Designing a nanobody against a Paenibacillus phage tail collar protein

The target is a phage tail collar domain-containing protein from Paenibacillus, and the sequence used here may represent just one of its domains. The binder is a nanobody of 124 residues.

Target sequence: MNKPYLGEIRKFTGESAPAGWVFCNGQELSVEQYQSLYAVIGAAYGGDGVNTFKVPELPQVKCFRTRENTAVQQQFMIATEGLVHEWNELRLT

Starting nanobody: QVQLQESGGGLVQAGGSLRLSCAASGRTSSIKFGGWFRQAPGKEREFVAAVKLSSGSTYYADSVKGRFTISRDNAKNTVFLQMNSLKPEDTAVYYCAGREIPTFSREEEIYAYWGKGTQVTVSS

In silico complex, binder last:
């Protein structure tokens, strides 16, 4: 698995986000617990911007090819840890 | 209500160069990134390059790094893709795209605005 950039958004097929990711369901996260991600996105998607912030709310992506006629759904997830991209270096807390 | 229009595609021999342009019109102030994707026949559309419009910072797919340069002219609401050292494998329809989400992604689904595409054909 290639190392993500911190704050990178990817598609994922699964019921639970892998370690180091959260799904983009618009949920509120603790600034204390997710300091690195907060440095990248801030309160751009909501939260109080002091103790909490939100991740983006992105729609589910449907995949129509199945091996057993099973509909496969994908969700967007955002990396809570990873490499710092130059786009992110100017958003330090 | 945002419209993107590509230009600059065409036929070129391997080793040649082309410069693509993407002009944006309408309510462009919400667009934070401009980007290019491409789709070869029978393949899925793939990420090529993106530029953050406020800073000019860029990112490239590995397959084009060192050969392609993305840039922007904010006064003209235009994004460019300079394609050098072209290979037959670069043959594709190239799509200009714009997104409002301010973080990094190669996922086409987060780009809200799309052009109709311009054909680039690289002959051997």

Residues are numbered sequentially along each chain, without an antibody numbering scheme. All structures, and all judgments of whether an edit strengthens, weakens or preserves binding, are computed rather than measured.

The site centres on the target strand from G7 to K11, which offers backbone hydrogen bonds, the hydrophobic I9 and several charged side chains. Around it lie the target's aromatic Y5, Y45, F76 and W87. In the starting model, the nanobody's CDR3 loop engages the strand, while CDR2 meets the target loop from H85 to W87. Each trial edits the best design so far, called the working design, and is compared with it.

Trial 1. Carrying A50→V and E107→W, the binder is predicted to bind far worse than the working design. Beforehand, A50 in CDR2 rests against target W87. E107 in CDR3 touches target R10, K11 and F76, holding K11 through both a salt bridge and a backbone hydrogen bond. Tryptophan cannot supply that charge and valine needs more room than alanine, but the variant has no reliable pose, and either edit could be responsible. Both are dropped.

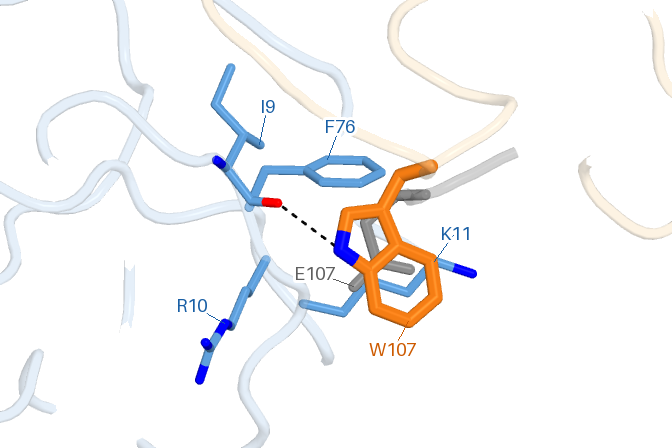
E107→W beside target I9, R10, K11 and F76, with the old side chain gray, the new one orange and the target residues blue. Here and below, any dashes link polar atoms that lie close in one sampled model; the discussion ignores those that don't recur across predictions.

Trial 2. After R106→Y, the predicted affinity for the target is about the same. This CDR3 arginine only grazes target Y5, whereas tyrosine lies against target E8. Binder T58 gains a backbone hydrogen bond to target H85, but binder F33, S57 and T103 each lose some packing. The gains and losses may cancel, and R106 stays.

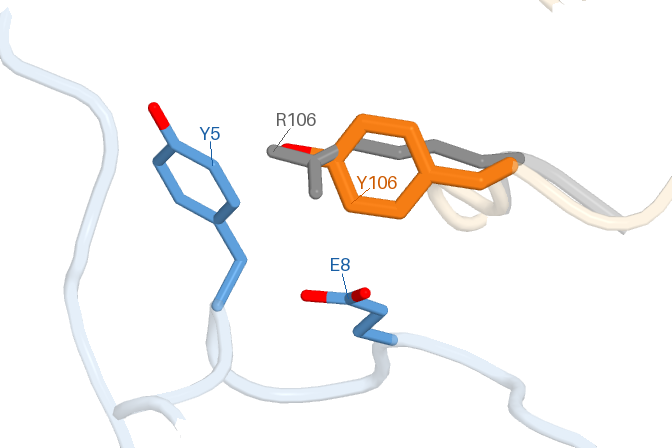
R106→Y with target Y5 and E8.

Trial 3. F33→L is roughly neutral for predicted binding. The CDR1 phenylalanine leans on target W87, while the smaller leucine finds no lasting contact. The binder shifts, so that its Y59 gains a hydrogen bond to target E8 and its T103 loses one to target G7. The ring at position 33 appears dispensable, but the edit offers no advantage and is not kept.

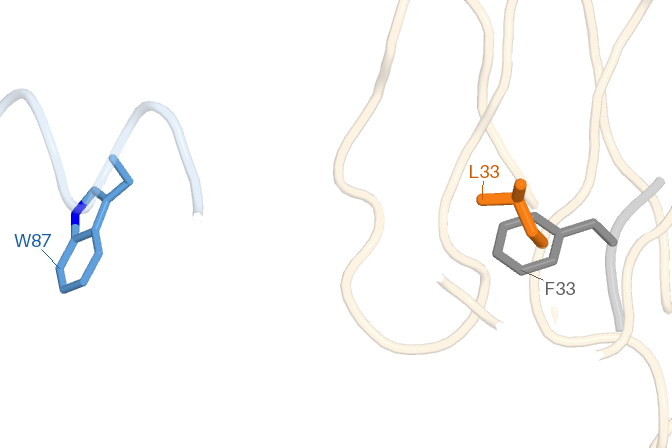
F33→L with target W87.

Trial 4. F104→M with I110→R: a far worse binder in the prediction. In CDR3, F104 sits against target Y5, E8 and W87 and pairs its backbone with that of target I9, while I110 contacts target F76. The variant cannot be placed with confidence. Losing a flat ring and bringing a charge to a hydrophobic contact are both plausible costs, which this trial cannot separate. Neither edit is kept.

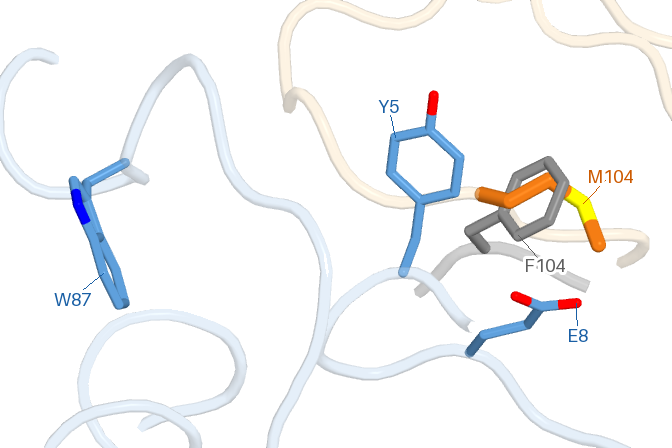
F104→M with target Y5, E8 and W87.

Trial 5. Carrying R106→G, the binder is expected to bind worse than the working design. No dependable pose emerges, and the arginine's faint contact with target Y5 hardly explains why. Since tyrosine is tolerated here, the likelier cause is glycine's flexibility, which may make CDR3 harder to hold in its binding shape. Arginine is retained.

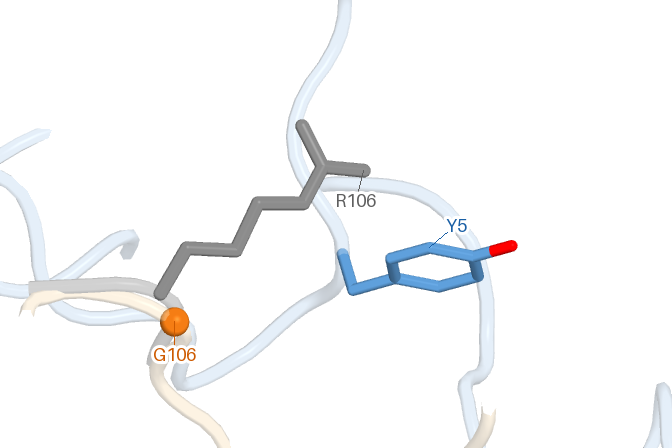
R106→G with target Y5.

Trial 6. After E109→K, the computed affinity is lower. E109 in CDR3 touches target F76 and forms a salt bridge with target K11. The variant's placement is uncertain, but in the original arrangement lysine would set one positive charge beside another, probably turning attraction into repulsion. The glutamate stays.

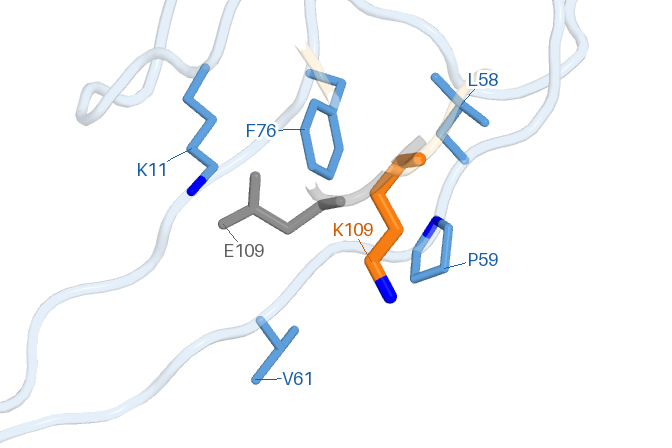
E109→K with target K11, L58, P59, V61 and F76.

Trial 7. The pair P102→V and A112→D is strongly favorable for predicted binding. P102 in CDR3 contacts only target Y45. Valine keeps that contact, reaches target I41 on a helix and adds a backbone hydrogen bond to Y45. Replacing proline frees a backbone NH and relaxes the local geometry, which may allow this closer fit. Elsewhere, binder I101 meets target P56, binder S57 and T58 engage target H85, and some packing on target E86 and W87 is lost. Binder position 112 has no lasting target contact before or after, so the contacts point toward valine, although its effect is not isolated. Both edits enter the working design.

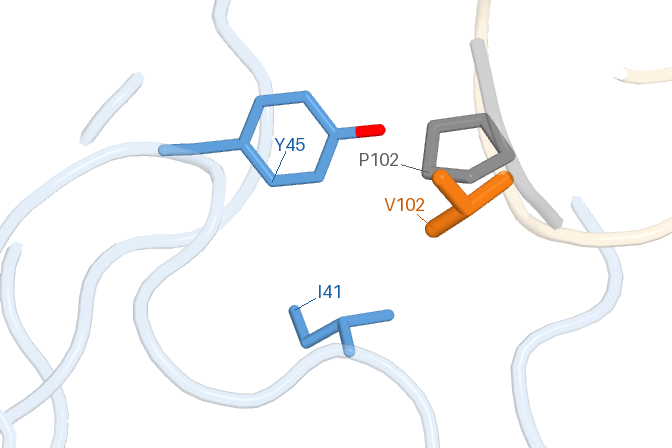
P102→V with target I41 and Y45.

Trial 8. S55→F with I110→F: a much weaker predicted binder. S55 in CDR2 just brushes target N88, and I110 now fits against target I9 and F76. The variant has no trustworthy pose. Phenylalanine preserves the hydrophobic character of position 110, so the difficulty may be the bulk of a rigid ring at either position. Both edits are discarded.

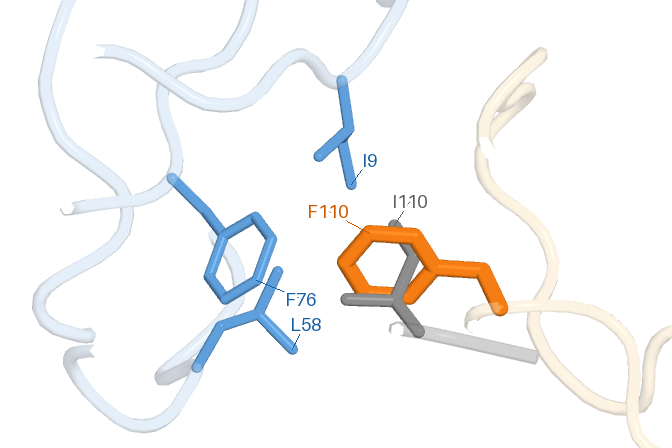
I110→F with target I9, L58 and F76.

Trial 9. Carrying F104→W and I110→N, the binder is modelled to bind far worse than the working design. F104 lies against target Y5 and E8, where tryptophan would demand more space. Asparagine would put a polar amide where I110 meets the nonpolar target I9 and F76. Either could explain the loss, since no reliable complex is available to distinguish them. The working design is unchanged.

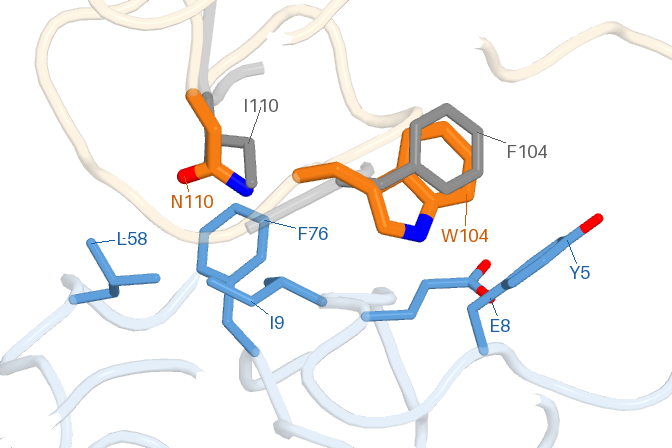
F104→W and I110→N with target Y5, E8, I9, L58 and F76.

Trial 10. After V102→Y and F104→K, the predicted affinity is far lower. The compact V102 fits against target I41 and Y45, and tyrosine may be too large for that space. Lysine could in principle pair with target E8, but it lacks the ring that F104 presents to target Y5. The new contacts cannot be established, and both edits are dropped.

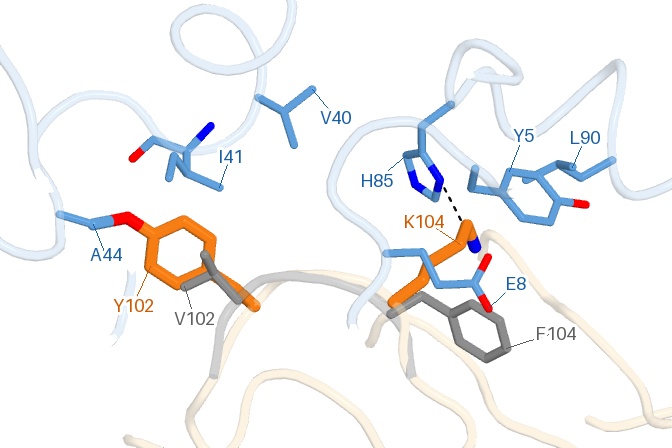
V102→Y and F104→K with target residues including Y5, E8, V40, I41 and A44.

Trial 11. K52→I is strongly unfavorable for computed binding. Neither side chain at this CDR2 position makes a persistent target contact. The differences appear in CDR3, where I101 leaves target I9 and P56 and T103 gains target I41. An indirect effect on loop shape is possible, but the contacts do not readily explain so large a loss. K52 stays.

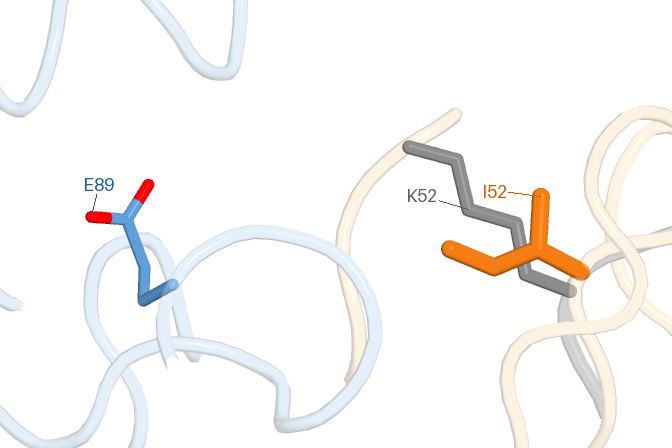
K52→I with target E89.

Trial 12. R99→Y with F104→Y: a far worse binder by prediction. R99 in CDR3 only skims target I9, whereas F104 is seated against target Y5 and E8. Tyrosine adds just a hydroxyl to phenylalanine, though even that can be costly if buried without a partner. With the pose unresolved and position 99 also changed, the hydroxyl cannot be singled out. Neither edit is kept.

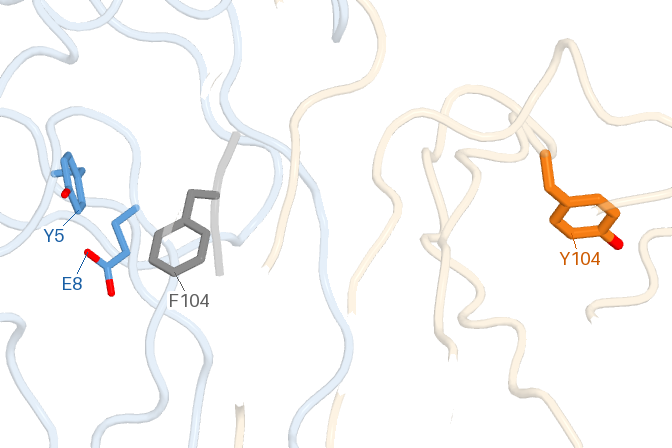
F104→Y with target Y5 and E8, the variant laid onto the earlier design's pose.

Trial 13. Carrying K52→Q, the binder is predicted to bind much like the working design. Glutamine, like lysine, makes no sustained contact with the target. Read alongside trial 11, this suggests that position 52 can do without its charge but prefers a flexible, polar side chain to a branched, hydrophobic one. The working design keeps lysine.

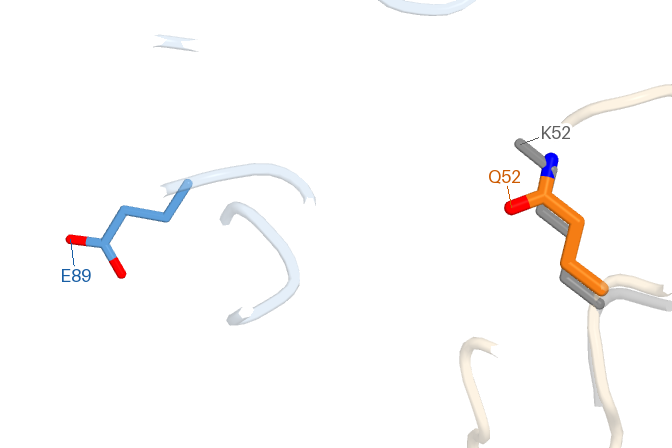
K52→Q with target E89.

Trial 14. After T103→L and S105→Y, the expected affinity is far lower. These small CDR3 residues hydrogen-bond to the target strand's backbone, T103 at G7 and S105 at I9. Leucine has no hydroxyl, and tyrosine carries its own much farther from the main chain. Both bonds are therefore probably at risk, although the variant gives no pose firm enough to check. Both edits are discarded.

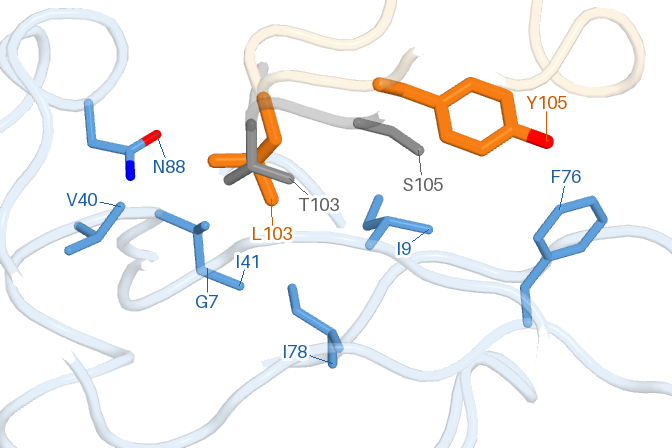
T103→L and S105→Y with target residues including G7, I9, I41 and F76.

Trial 15. The pair I101→F and R106→H is unfavorable for predicted binding. In CDR3, phenylalanine keeps the contacts of I101 with target I9, P56 and L58 and adds target Y45, but neighbouring binder V102 loses its packing on Y45. Meanwhile R106, which in this working design forms a salt bridge with target E8, becomes a shorter, mostly uncharged histidine that scarcely reaches it. Either loss may outweigh the added contact, and neither edit is kept.

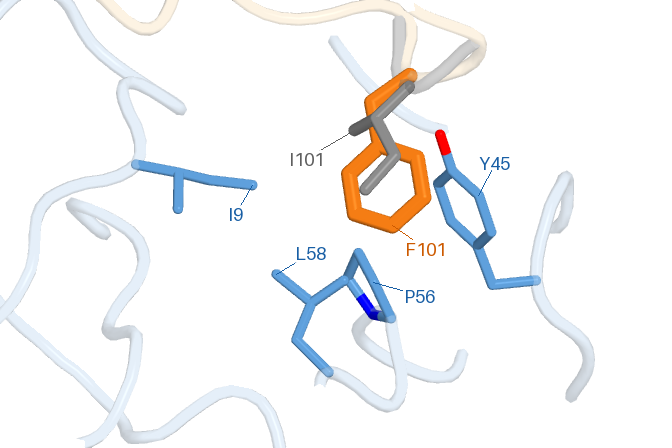
I101→F with target I9, Y45, P56 and L58.

Trial 16. E107→D: a worse binder in the model. Aspartate still touches target K11 and hydrogen-bonds to its backbone, but the salt bridge to K11 and the packing against target R10 disappear. The two acids share a charge and differ by one methylene group, so reach appears to matter here. Glutamate is retained.

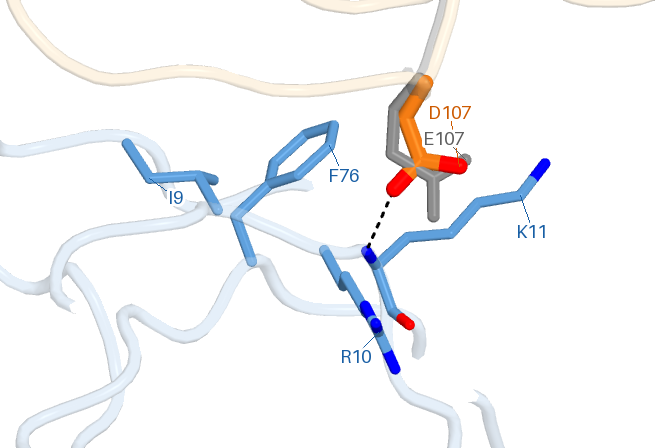
E107→D with target I9, R10, K11 and F76.

Trial 17. Carrying R99→H, the binder is predicted to bind far better than the working design. Arginine makes only glancing contact with target I9, and histidine has no regular target contact, so the benefit is probably indirect. Binder K65, in the framework, gains a salt bridge with target E86, and binder V102 extends its packing to target A44. Against this, binder I101 leaves target P56 and L58, binder T58 loses its hydrogen bond to target H85, and binder R106 approaches the like-charged target R10. Histidine may let CDR3 settle differently, though these mixed changes do not explain the size of the gain. The edit joins the working design.

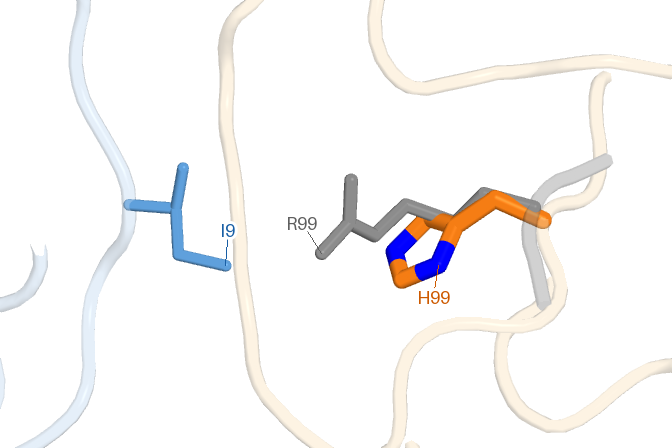
R99→H with target I9.

Trial 18. After S105→F, the computed affinity is far lower. Serine sits against target I9 and hydrogen-bonds to its backbone, while the phenylalanine variant finds no convincing pose. This time position 105 is changed alone, and the result suggests that it needs a small hydroxyl-bearing residue despite the hydrophobic surface nearby. That reading also fits the tyrosine of trial 14. Serine stays.

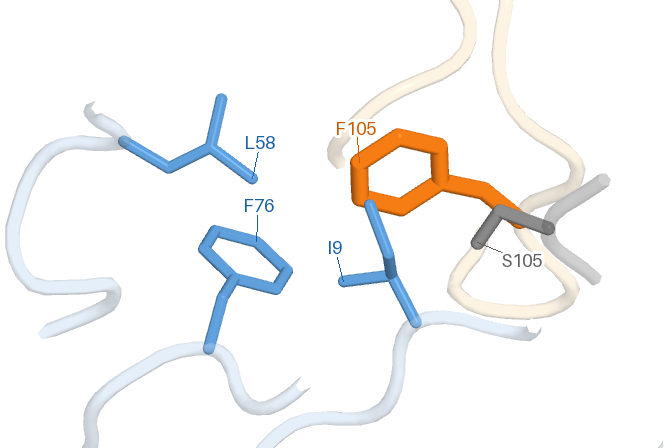
S105→F with target I9, L58 and F76.

Trial 19. F104→R is strongly unfavorable for predicted binding. Phenylalanine contacts target Y5 and E8 and shares a backbone hydrogen bond with target I9, whereas arginine holds no stable contact. The binder shifts, losing the salt bridges from its K65 to target E86 and from its R106 to target E8. The ring thus seems to help position the wider interface, consistent with the losses in every paired trial that replaces it. The edit is dropped.

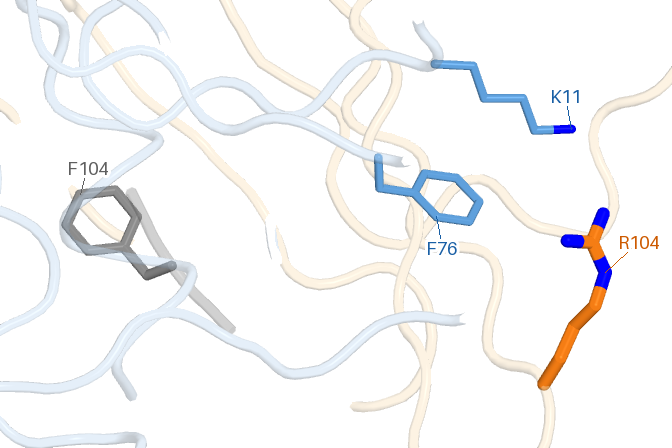
F104→R with target K11 and F76, the old binder laid onto the new pose.

The best design overall is that of trial 17, which carries R99→H, P102→V and A112→D. It is predicted to bind far better than the starting nanobody, and its interface is modelled with confidence.

Final nanobody: QVQLQESGGGLVQAGGSLRLSCAASGRTSSIKFGGWFRQAPGKEREFVAAVKLSSGSTYYADSVKGRFTISRDNAKNTVFLQMNSLKPEDTAVYYCAGHEIVTFSREEEIYDYWGKGTQVTVSS

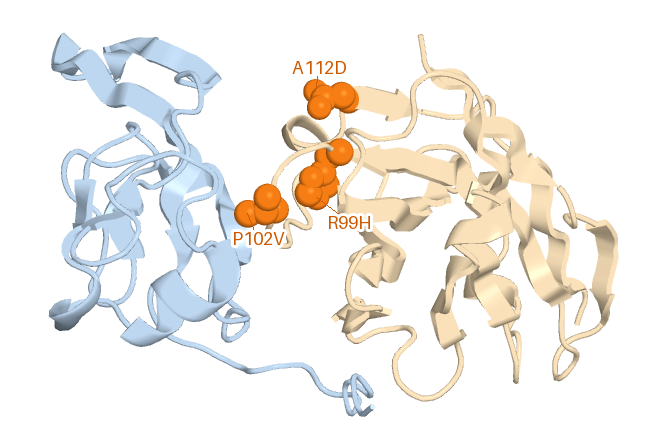
The whole final complex, with the target pale blue, the binder pale orange and the side chains that differ from the start shown as orange spheres.

Against this target, the predictions favor a CDR3 that follows the strand from G7 to K11 closely. Binder T103, F104 and S105 form the core, with small hydroxyl-bearing residues bonding to the target backbone on either side of a phenyl ring that rests on target Y5 and E8. Medium-sized hydrophobic residues support them: binder V102 against target I41, A44 and Y45, and binder I110 against target I9 and F76. The evidence for positions 102, 103 and 110 comes only from paired edits, as does that for D112.

Around this core, the predictions favor complementary charges. Binder E107 and E109 face target K11, with the full length of glutamate preferred at 107, while binder R106 pairs with target E8 and binder K65 with target E86. In CDR2, S57 and Y59 hold target H85. Positions with little direct contact also count, with histidine favored at binder position 99 and lysine or glutamine at 52.

The changes to avoid, on these predictions, are replacing the binder's F104, putting a bulky ring at 105, shortening the acid at 107, reversing the charge at 109, and introducing glycine at 106 or isoleucine at 52.